The starting design was a 117-residue nanobody (VHH) modelled against a cyclic nucleotide-binding domain-containing protein from Acholeplasma. All structures and effects on binding here are a prediction model's presumably reasonable guesses, and none was measured.

Target sequence: MNYELFEFSQEGYKSLMTYQNWRVAILNYIDDCSLDGLIYFEAHHETDEVFVLLDGSATLLFLDVNDEKSLSIEAVHLEKNKIYNVKKDVYHTQVLSIDAKLLIIEEDNTGDLNSTKYYIDSKLRTKIKEIL

Starting nanobody: QVQLVESGGGLVQAGDSLRLSCAASGRTFSSLLMGWFRQAPGKERERVASINPDGSFTDYADSVKGRFTISRDNAKRTLYLQMNTLKPEDTAVYYCAASRDFRRRYWGQGTQVTVSS

Here is the predicted structure of the unmutated complex.
């Protein structure tokens, strides 16, 4: 067999293949990726995370948590078929359109044991809505 | 797999209180992000409240702040919504929801809350 073919059209995140230490996943729309459904930013401490927008529209949100009193948010609207590499230890999340599809690549060992969540309260949600 | 079953809905008058419950099956209840959503006739489903796995963080929609309280009992695998000072605009089907790591969102079947003036 010369190649493998993977597809994923259901909602949410699914890891589709693993090679050596890295995995390739698809993230499709799920309510957790809507503006009103966001719950947390997440930082991964042992991997960068590659994002490629394949379809629809998507915005990456970055949270700077160096000082809780001076939280700041950056939004990056993804261009289709460009490679965005989110650096390790950077708090991020994503807002997707209903038809969005993202390709994601990261270390296969990425999970709760090497990641940190920053939960979104109503004040932070208001800040997000103001910049989008 | 997670199954969610809501209860406690009903018909009440404005100013009344109701407590909704959501029973969850599954050994991973204590690791789930949980929330309550509602959908009024002809409107989009909206988030009402959310709570993180250990209950240390809660958040509310502006329309219910001060009147509704979300809580969870991980030992009993149950999510609660205490709704005080109910208004006619709170009339909706209320849904329990759970998720983990963007993989899949689980929804209950919903429970009707009707608030008459």

Residues are numbered sequentially along each chain, not by an antibody scheme. The binder's CDR3 lay against an acidic target loop, where R105 formed salt bridges with target D31 and D32. Binder F102 made a backbone hydrogen bond with target Y13, and binder D101 paired with target K117. Binder L33 in CDR1 and N52 and F57 in CDR2 gathered around target Y119, while binder D59 engaged target S122 and R125. Each variant was made from, and compared with, the best design so far, called the baseline.

## Variant 1: P53S, F102I, R103K

Together, P53S, F102I and R103K were predicted to impair binding severely. Binder F102 had rested against target D32, C33 and Y40, whereas P53 and R103 only grazed the target. Losing the aromatic ring or the proline's rigidity may have mattered, but the variant had no reliable pose to inspect.

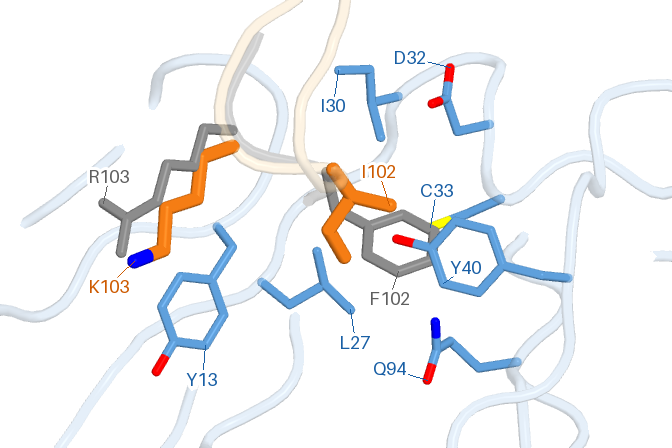
F102I and R103K, with old side chains in gray, new ones in orange, and target residues including Y13, D32, C33 and Y40 in blue. Here and below, any dashes link polar atoms that lie close in one sampled model; the text counts only contacts that most of the models share.

## Variant 2: L33V, N52V, D101H

Predicted affinity decreased sharply with L33V, N52V and D101H, and the binder could not be placed with confidence. Valine shortened a side chain that had reached target I39, Y40 and Y119, and histidine removed the charge paired with target K117. Either could have contributed, as could replacing binder N52 beside target Y119.

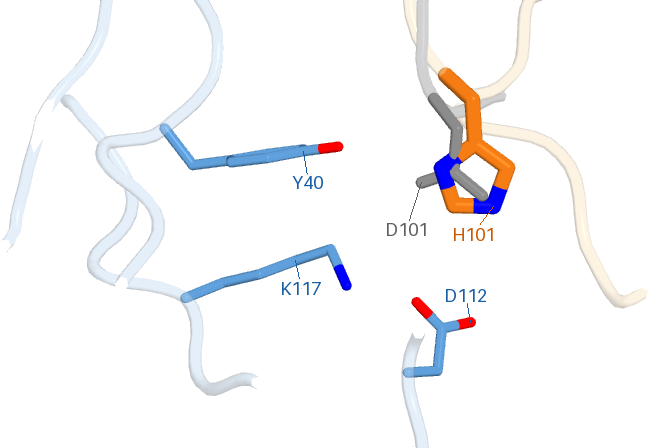
D101H beside target Y40, D112 and K117.

## Variant 3: F57P, F102Y

F57P with F102Y was expected to hurt badly. Binder F57 had covered target Y119, I120 and D121. Proline may have distorted the CDR2 backbone, and tyrosine added a hydroxyl that would need a partner if buried, but without a trustworthy pose both ideas remained conjecture.

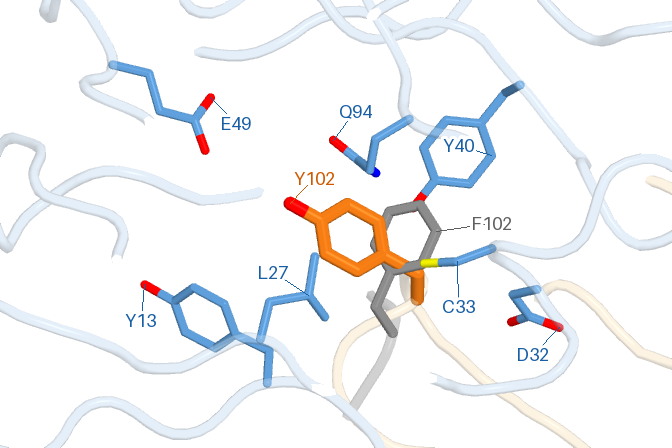
F102Y among target Y13, L27, C33, Y40 and Q94.

## Variant 4: F57L, D101E

With F57L and D101E, predicted binding was greatly reduced, and no dependable complex emerged. Glutamate kept the negative charge but extended it. That might fit poorly where binder D101 had sat between target K117 and the acidic target residues E42 and D112.

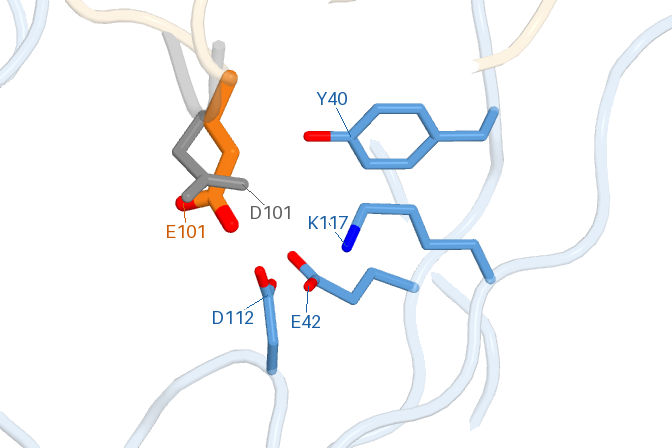
D101E near target Y40, E42, D112 and K117.

## Variant 5: F57L, D101S

Pairing F57L with D101S was predicted to be very harmful, again leaving the pose uncertain. Serine removed a charge close to the target's acids but could not form the salt bridge with target K117. Since this variant and the previous one shared F57L, neither isolated binder position 101.

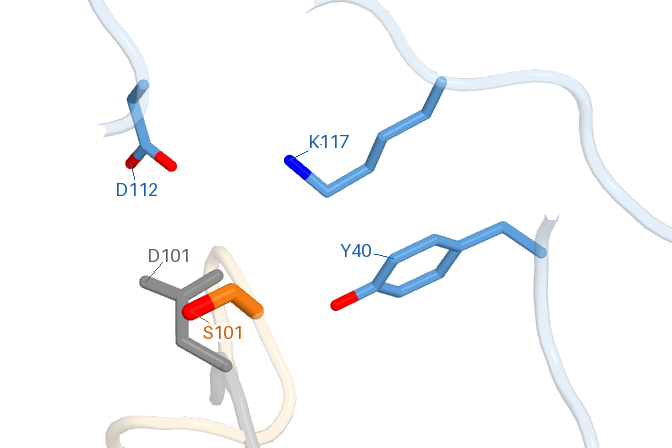
D101S with target Y40, D112 and K117.

## Variant 6: F102V, R105K

F102V and R105K were predicted to improve binding, and both entered the baseline. Binder V102 kept the backbone hydrogen bond to target Y13 and the contact with C33, while trading target D32 and Y40 for the more hydrophobic Y13, L27 and I30.

Binder K105 preserved the salt bridges to target D31 and D32, and its backbone gained a hydrogen bond to target E11. In the binder's framework, R47 and W107 picked up target D36 and D31, respectively. Either mutation could have supplied the benefit.

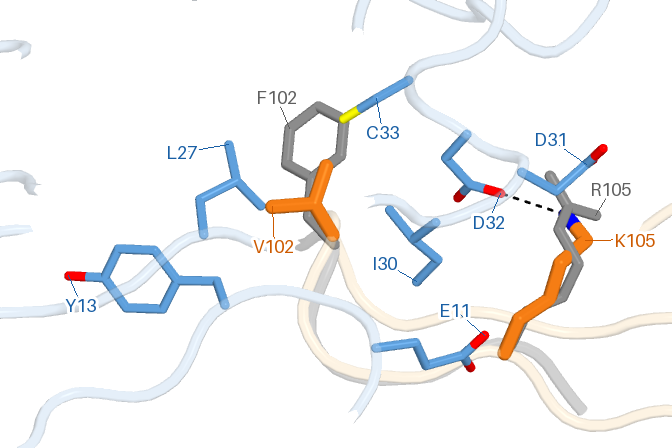
F102V and R105K with target E11, Y13, L27 and I30 through C33.

## Variant 7: N52D, R103Y

N52D plus R103Y brought a large decrease in predicted affinity. Binder N52 had touched target Y119, and binder R103 had leaned on target Y13 near the like-charged target R23. Any relief of that repulsion was apparently outweighed, though the pose was too uncertain to show how.

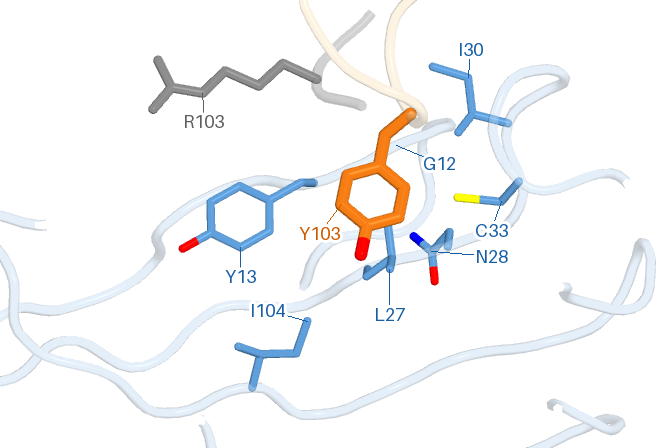
R103Y, with the variant laid onto the earlier design's pose, near target Y13, L27 and I30.

## Variant 8: F57K, D101A, R104S

The combination of F57K, D101A and R104S was expected to hurt greatly, and it yielded no credible pose. Lysine put a charge where a ring had met target Y119. Alanine could keep neither the baseline's hydrogen bond to target Y40 nor its salt bridge to target K117. Binder R104 had made only glancing contact.

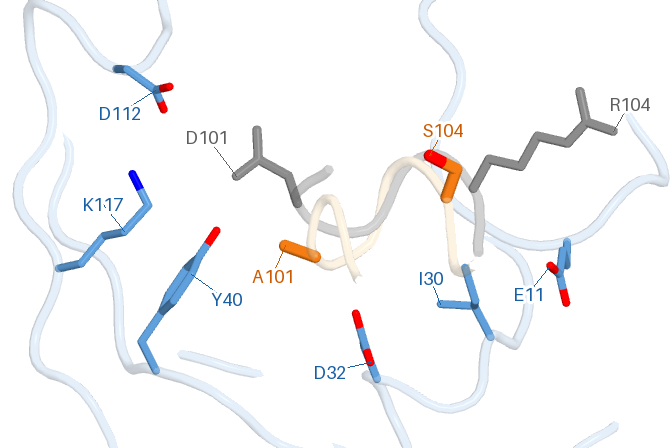
D101A and R104S with target E11, I30, Y40 and K117.

## Variant 9: N52D, F57W

Predicted binding was much reduced by N52D and F57W. Both new residues still touched target Y119, but the tryptophan exchanged target I120 and D121 for I39. Binder D59 stopped packing against target D121, binder K65 lost its hydrogen bond to target S122, and binder D101 lost its salt bridge. The larger ring may have shifted the binder, although the new charge could also have been responsible.

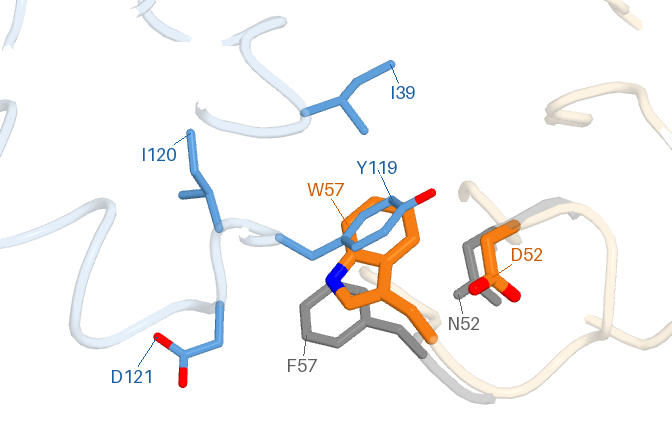
F57W and N52D against target I39, Y119, I120 and D121.

## Variant 10: L33M, F57V

L33M with F57V was expected to help, and the pair was carried forward. In the baseline, binder L33 had touched target I39 and Y40; the longer, flexible methionine spanned I39 and Y119. Valine kept target Y119 and D121 but released I120.

Binder P53 now reached target Y119, and binder R47 gained a salt bridge with target D36, although the hydrogen bonds from binder K65 and D101 disappeared. A snugger fit around target Y119 could explain the joint gain.

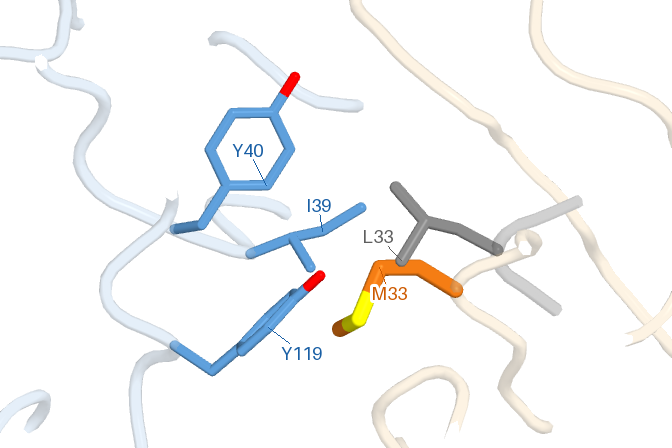
L33M beside target I39, Y40 and Y119.

## Variant 11: D101H, R104V

D101H and R104V were predicted to impair binding strongly, and the complex could not be modelled reliably. In this baseline, both original residues only brushed the target, so their contacts did not explain the result. An effect on CDR3 shape was possible.

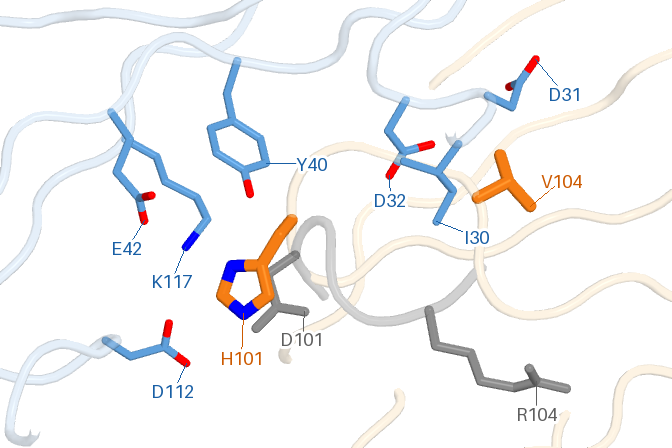
R104V and D101H, with the variant laid onto the earlier design's pose, near target I30, D32 and Y40.

## Variant 12: L32Y, R100E, V102F

Predicted affinity increased with L32Y, R100E and V102F, which together formed the new baseline. The restored phenylalanine kept the backbone bond to target Y13 and lay against target D32, C33, I39 and Y40. Binder D101 regained its hydrogen bond to target Y40.

Neither Y32 nor E100 of the binder made a lasting contact, and R100E gave up a salt bridge with target D112. The ring's packing was the most visible explanation, but indirect effects of the other mutations could not be excluded.

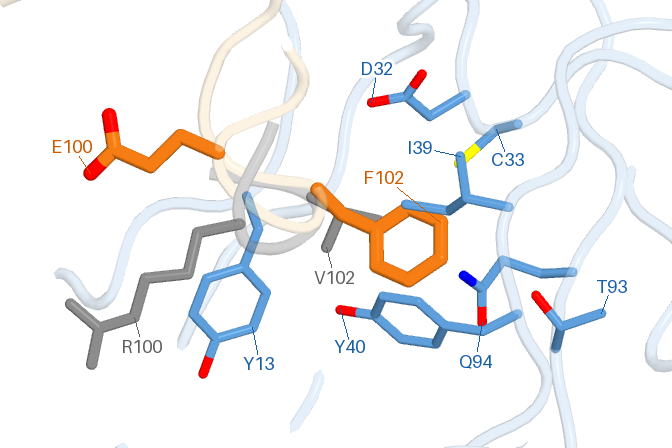
V102F and R100E with target Y13, D32, C33, I39 and Y40.

## Variant 13: P53I, S99N, D101E

Introducing P53I, S99N and D101E was predicted to be highly harmful. Binder P53 had rested on target Y119, while binder S99 and D101 had hydrogen-bonded to target D32 and Y40, respectively. Longer side chains may have spoiled those bonds, but there was no convincing pose to check.

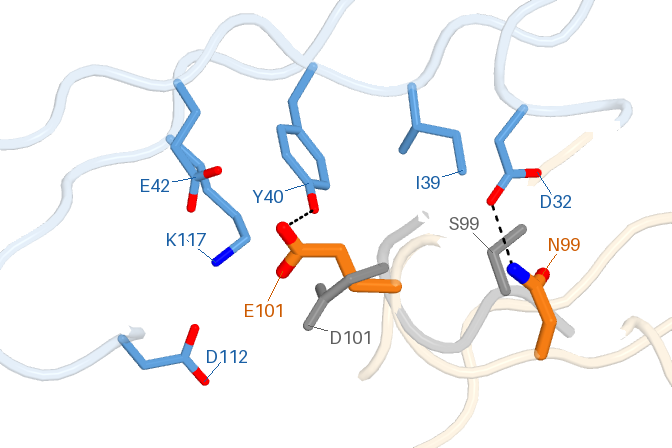
D101E and S99N near target D32, Y40, D112 and K117.

## Variant 14: D59E, D101P, F102P

D59E, D101P and F102P greatly reduced predicted binding. Binder E59 kept the salt bridge to target R125 but bonded to target S122 only through that residue's backbone. Binder P101 took over much of the phenylalanine's packing, while P102 touched target L27 and retained the bond to target Y13. Binder R47 lost its salt bridge and other contacts with target D36, suggesting a disturbance beyond the mutated loops.

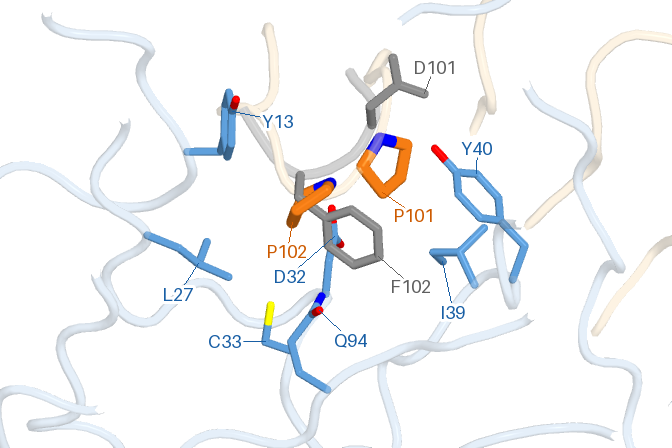
F102P and D101P among target Y13, L27, D32, I39 and Y40.

## Variant 15: D101F, K105R

With D101F and K105R, predicted affinity decreased steeply. Binder F101 replaced a hydrogen bond with packing against target I39, Y40 and Y119, and may have crowded binder F102, which lost target I39. The arginine kept the lysine's salt bridges but not its contacts with target E11 and I30. Binder R47 also loosened from target D36.

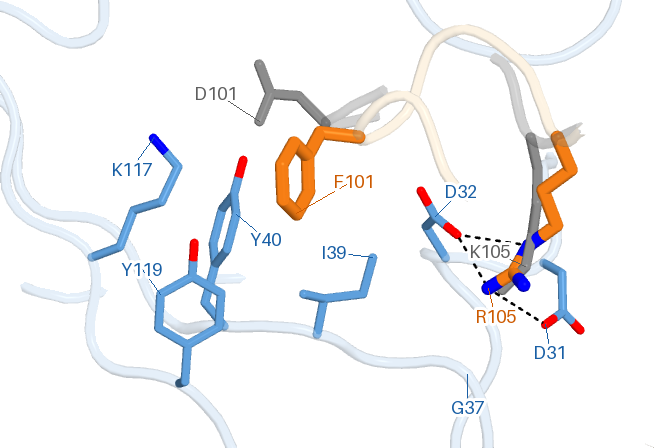
K105R and D101F with target D31, D32, I39, Y40 and Y119.

## Variant 16: V57F, K105R

The reversions V57F and K105R were expected to hurt substantially. Phenylalanine reached only what valine already had, target Y119 and D121. Arginine again held the salt bridges without touching target E11 or I30, and binder R47 lost hydrogen bonds and packing with target D36. The smaller pair seemed to seat this baseline better.

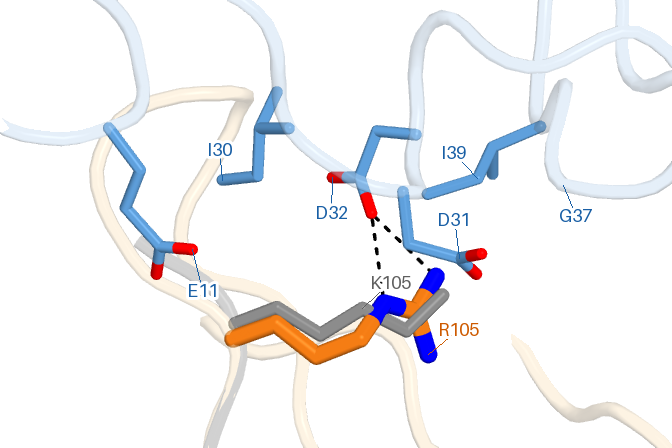
K105R beside target E11, I30, D31 and D32.

## Variant 17: S50P, D59E, R103G

S50P, D59E and R103G were predicted to impair binding markedly. Binder E59 still paired with target R125 but no longer hydrogen-bonded to target S122, and glycine gave up the packing against target Y13. Binder position 50 had little contact before or after, so any effect of proline was probably structural. Binder T58 gained contacts with target I120 and D121, but binder R47 lost its salt bridge.

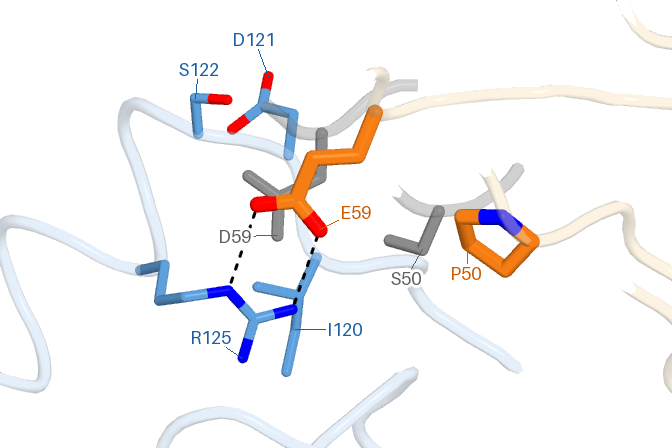
D59E and S50P near target I120, D121, S122 and R125.

## Variant 18: T58N, R103Y

Predicted binding was heavily reduced with T58N and R103Y. Where threonine had hardly touched, asparagine hydrogen-bonded to target L38, I120, S122 and R125, and binder Y103 stayed against target Y13. However, binder M33 left target Y119, and binder R47 switched its salt bridge from target D36 to D31. The new bonds apparently belonged to a shifted, less favorable pose.

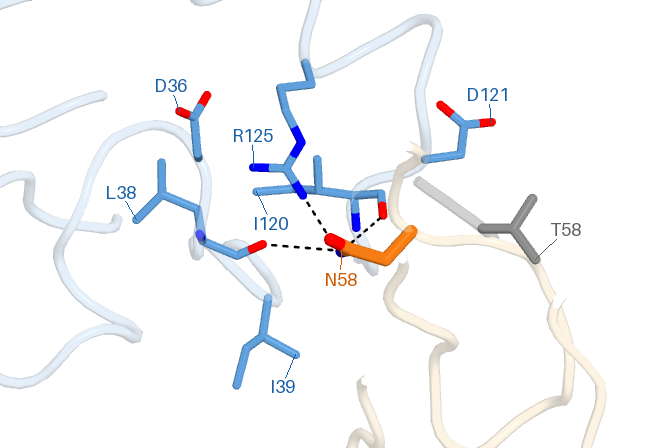
T58N, with the old binder laid onto the new pose, near target L38, I120, D121 and R125.

## The final design

Variant 12 was the best overall, with a confidently modelled interface and predicted binding far better than at the start. It carried L32Y, L33M, F57V, R100E and R105K, with position 102 back at phenylalanine.

Final nanobody: QVQLVESGGGLVQAGDSLRLSCAASGRTFSSYMMGWFRQAPGKERERVASINPDGSVTDYADSVKGRFTISRDNAKRTLYLQMNTLKPEDTAVYYCAASEDFRRKYWGQGTQVTVSS

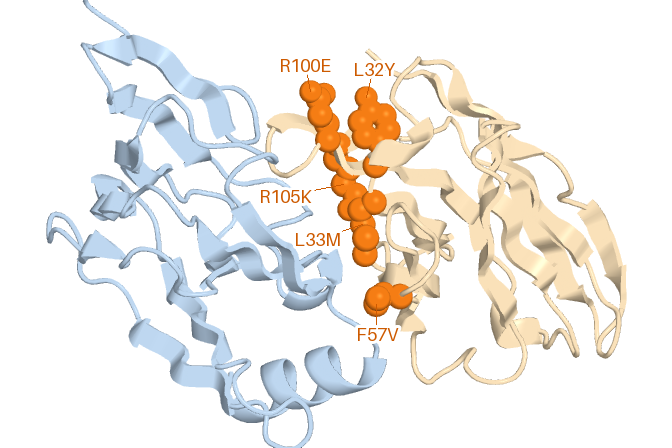
The whole final complex, with the target pale blue, the binder pale orange, and side chains that differ from the start as orange spheres.

## What the predictions favor

In CDR3, the predictions favored a hydrophobic residue at binder position 102 with its backbone bonded to target Y13; phenylalanine and valine each served in a different context. A positive charge at binder 105, preferably lysine, complemented target D31 and D32. Short polar side chains at binder 99 and 101 suited target D32 and Y40, and binder R103 lay against target Y13.

Around target Y119, the preferred arrangement was a flexible methionine at binder 33 with a compact valine at 57, supported by N52 and P53. Aspartate at binder 59 matched target S122 and R125. The binder's framework R47 also appeared important, since its hold on target D36 weakened in every later variant that had a usable pose.

The predictions argued against replacing binder D101, N52, D59 or R103, or adding prolines, though such mutations always came with others and could not be blaimed individually. They also disfavored gaining local contacts at the expense of the overall fit across target Y13, the acidic loop, D36 and Y119.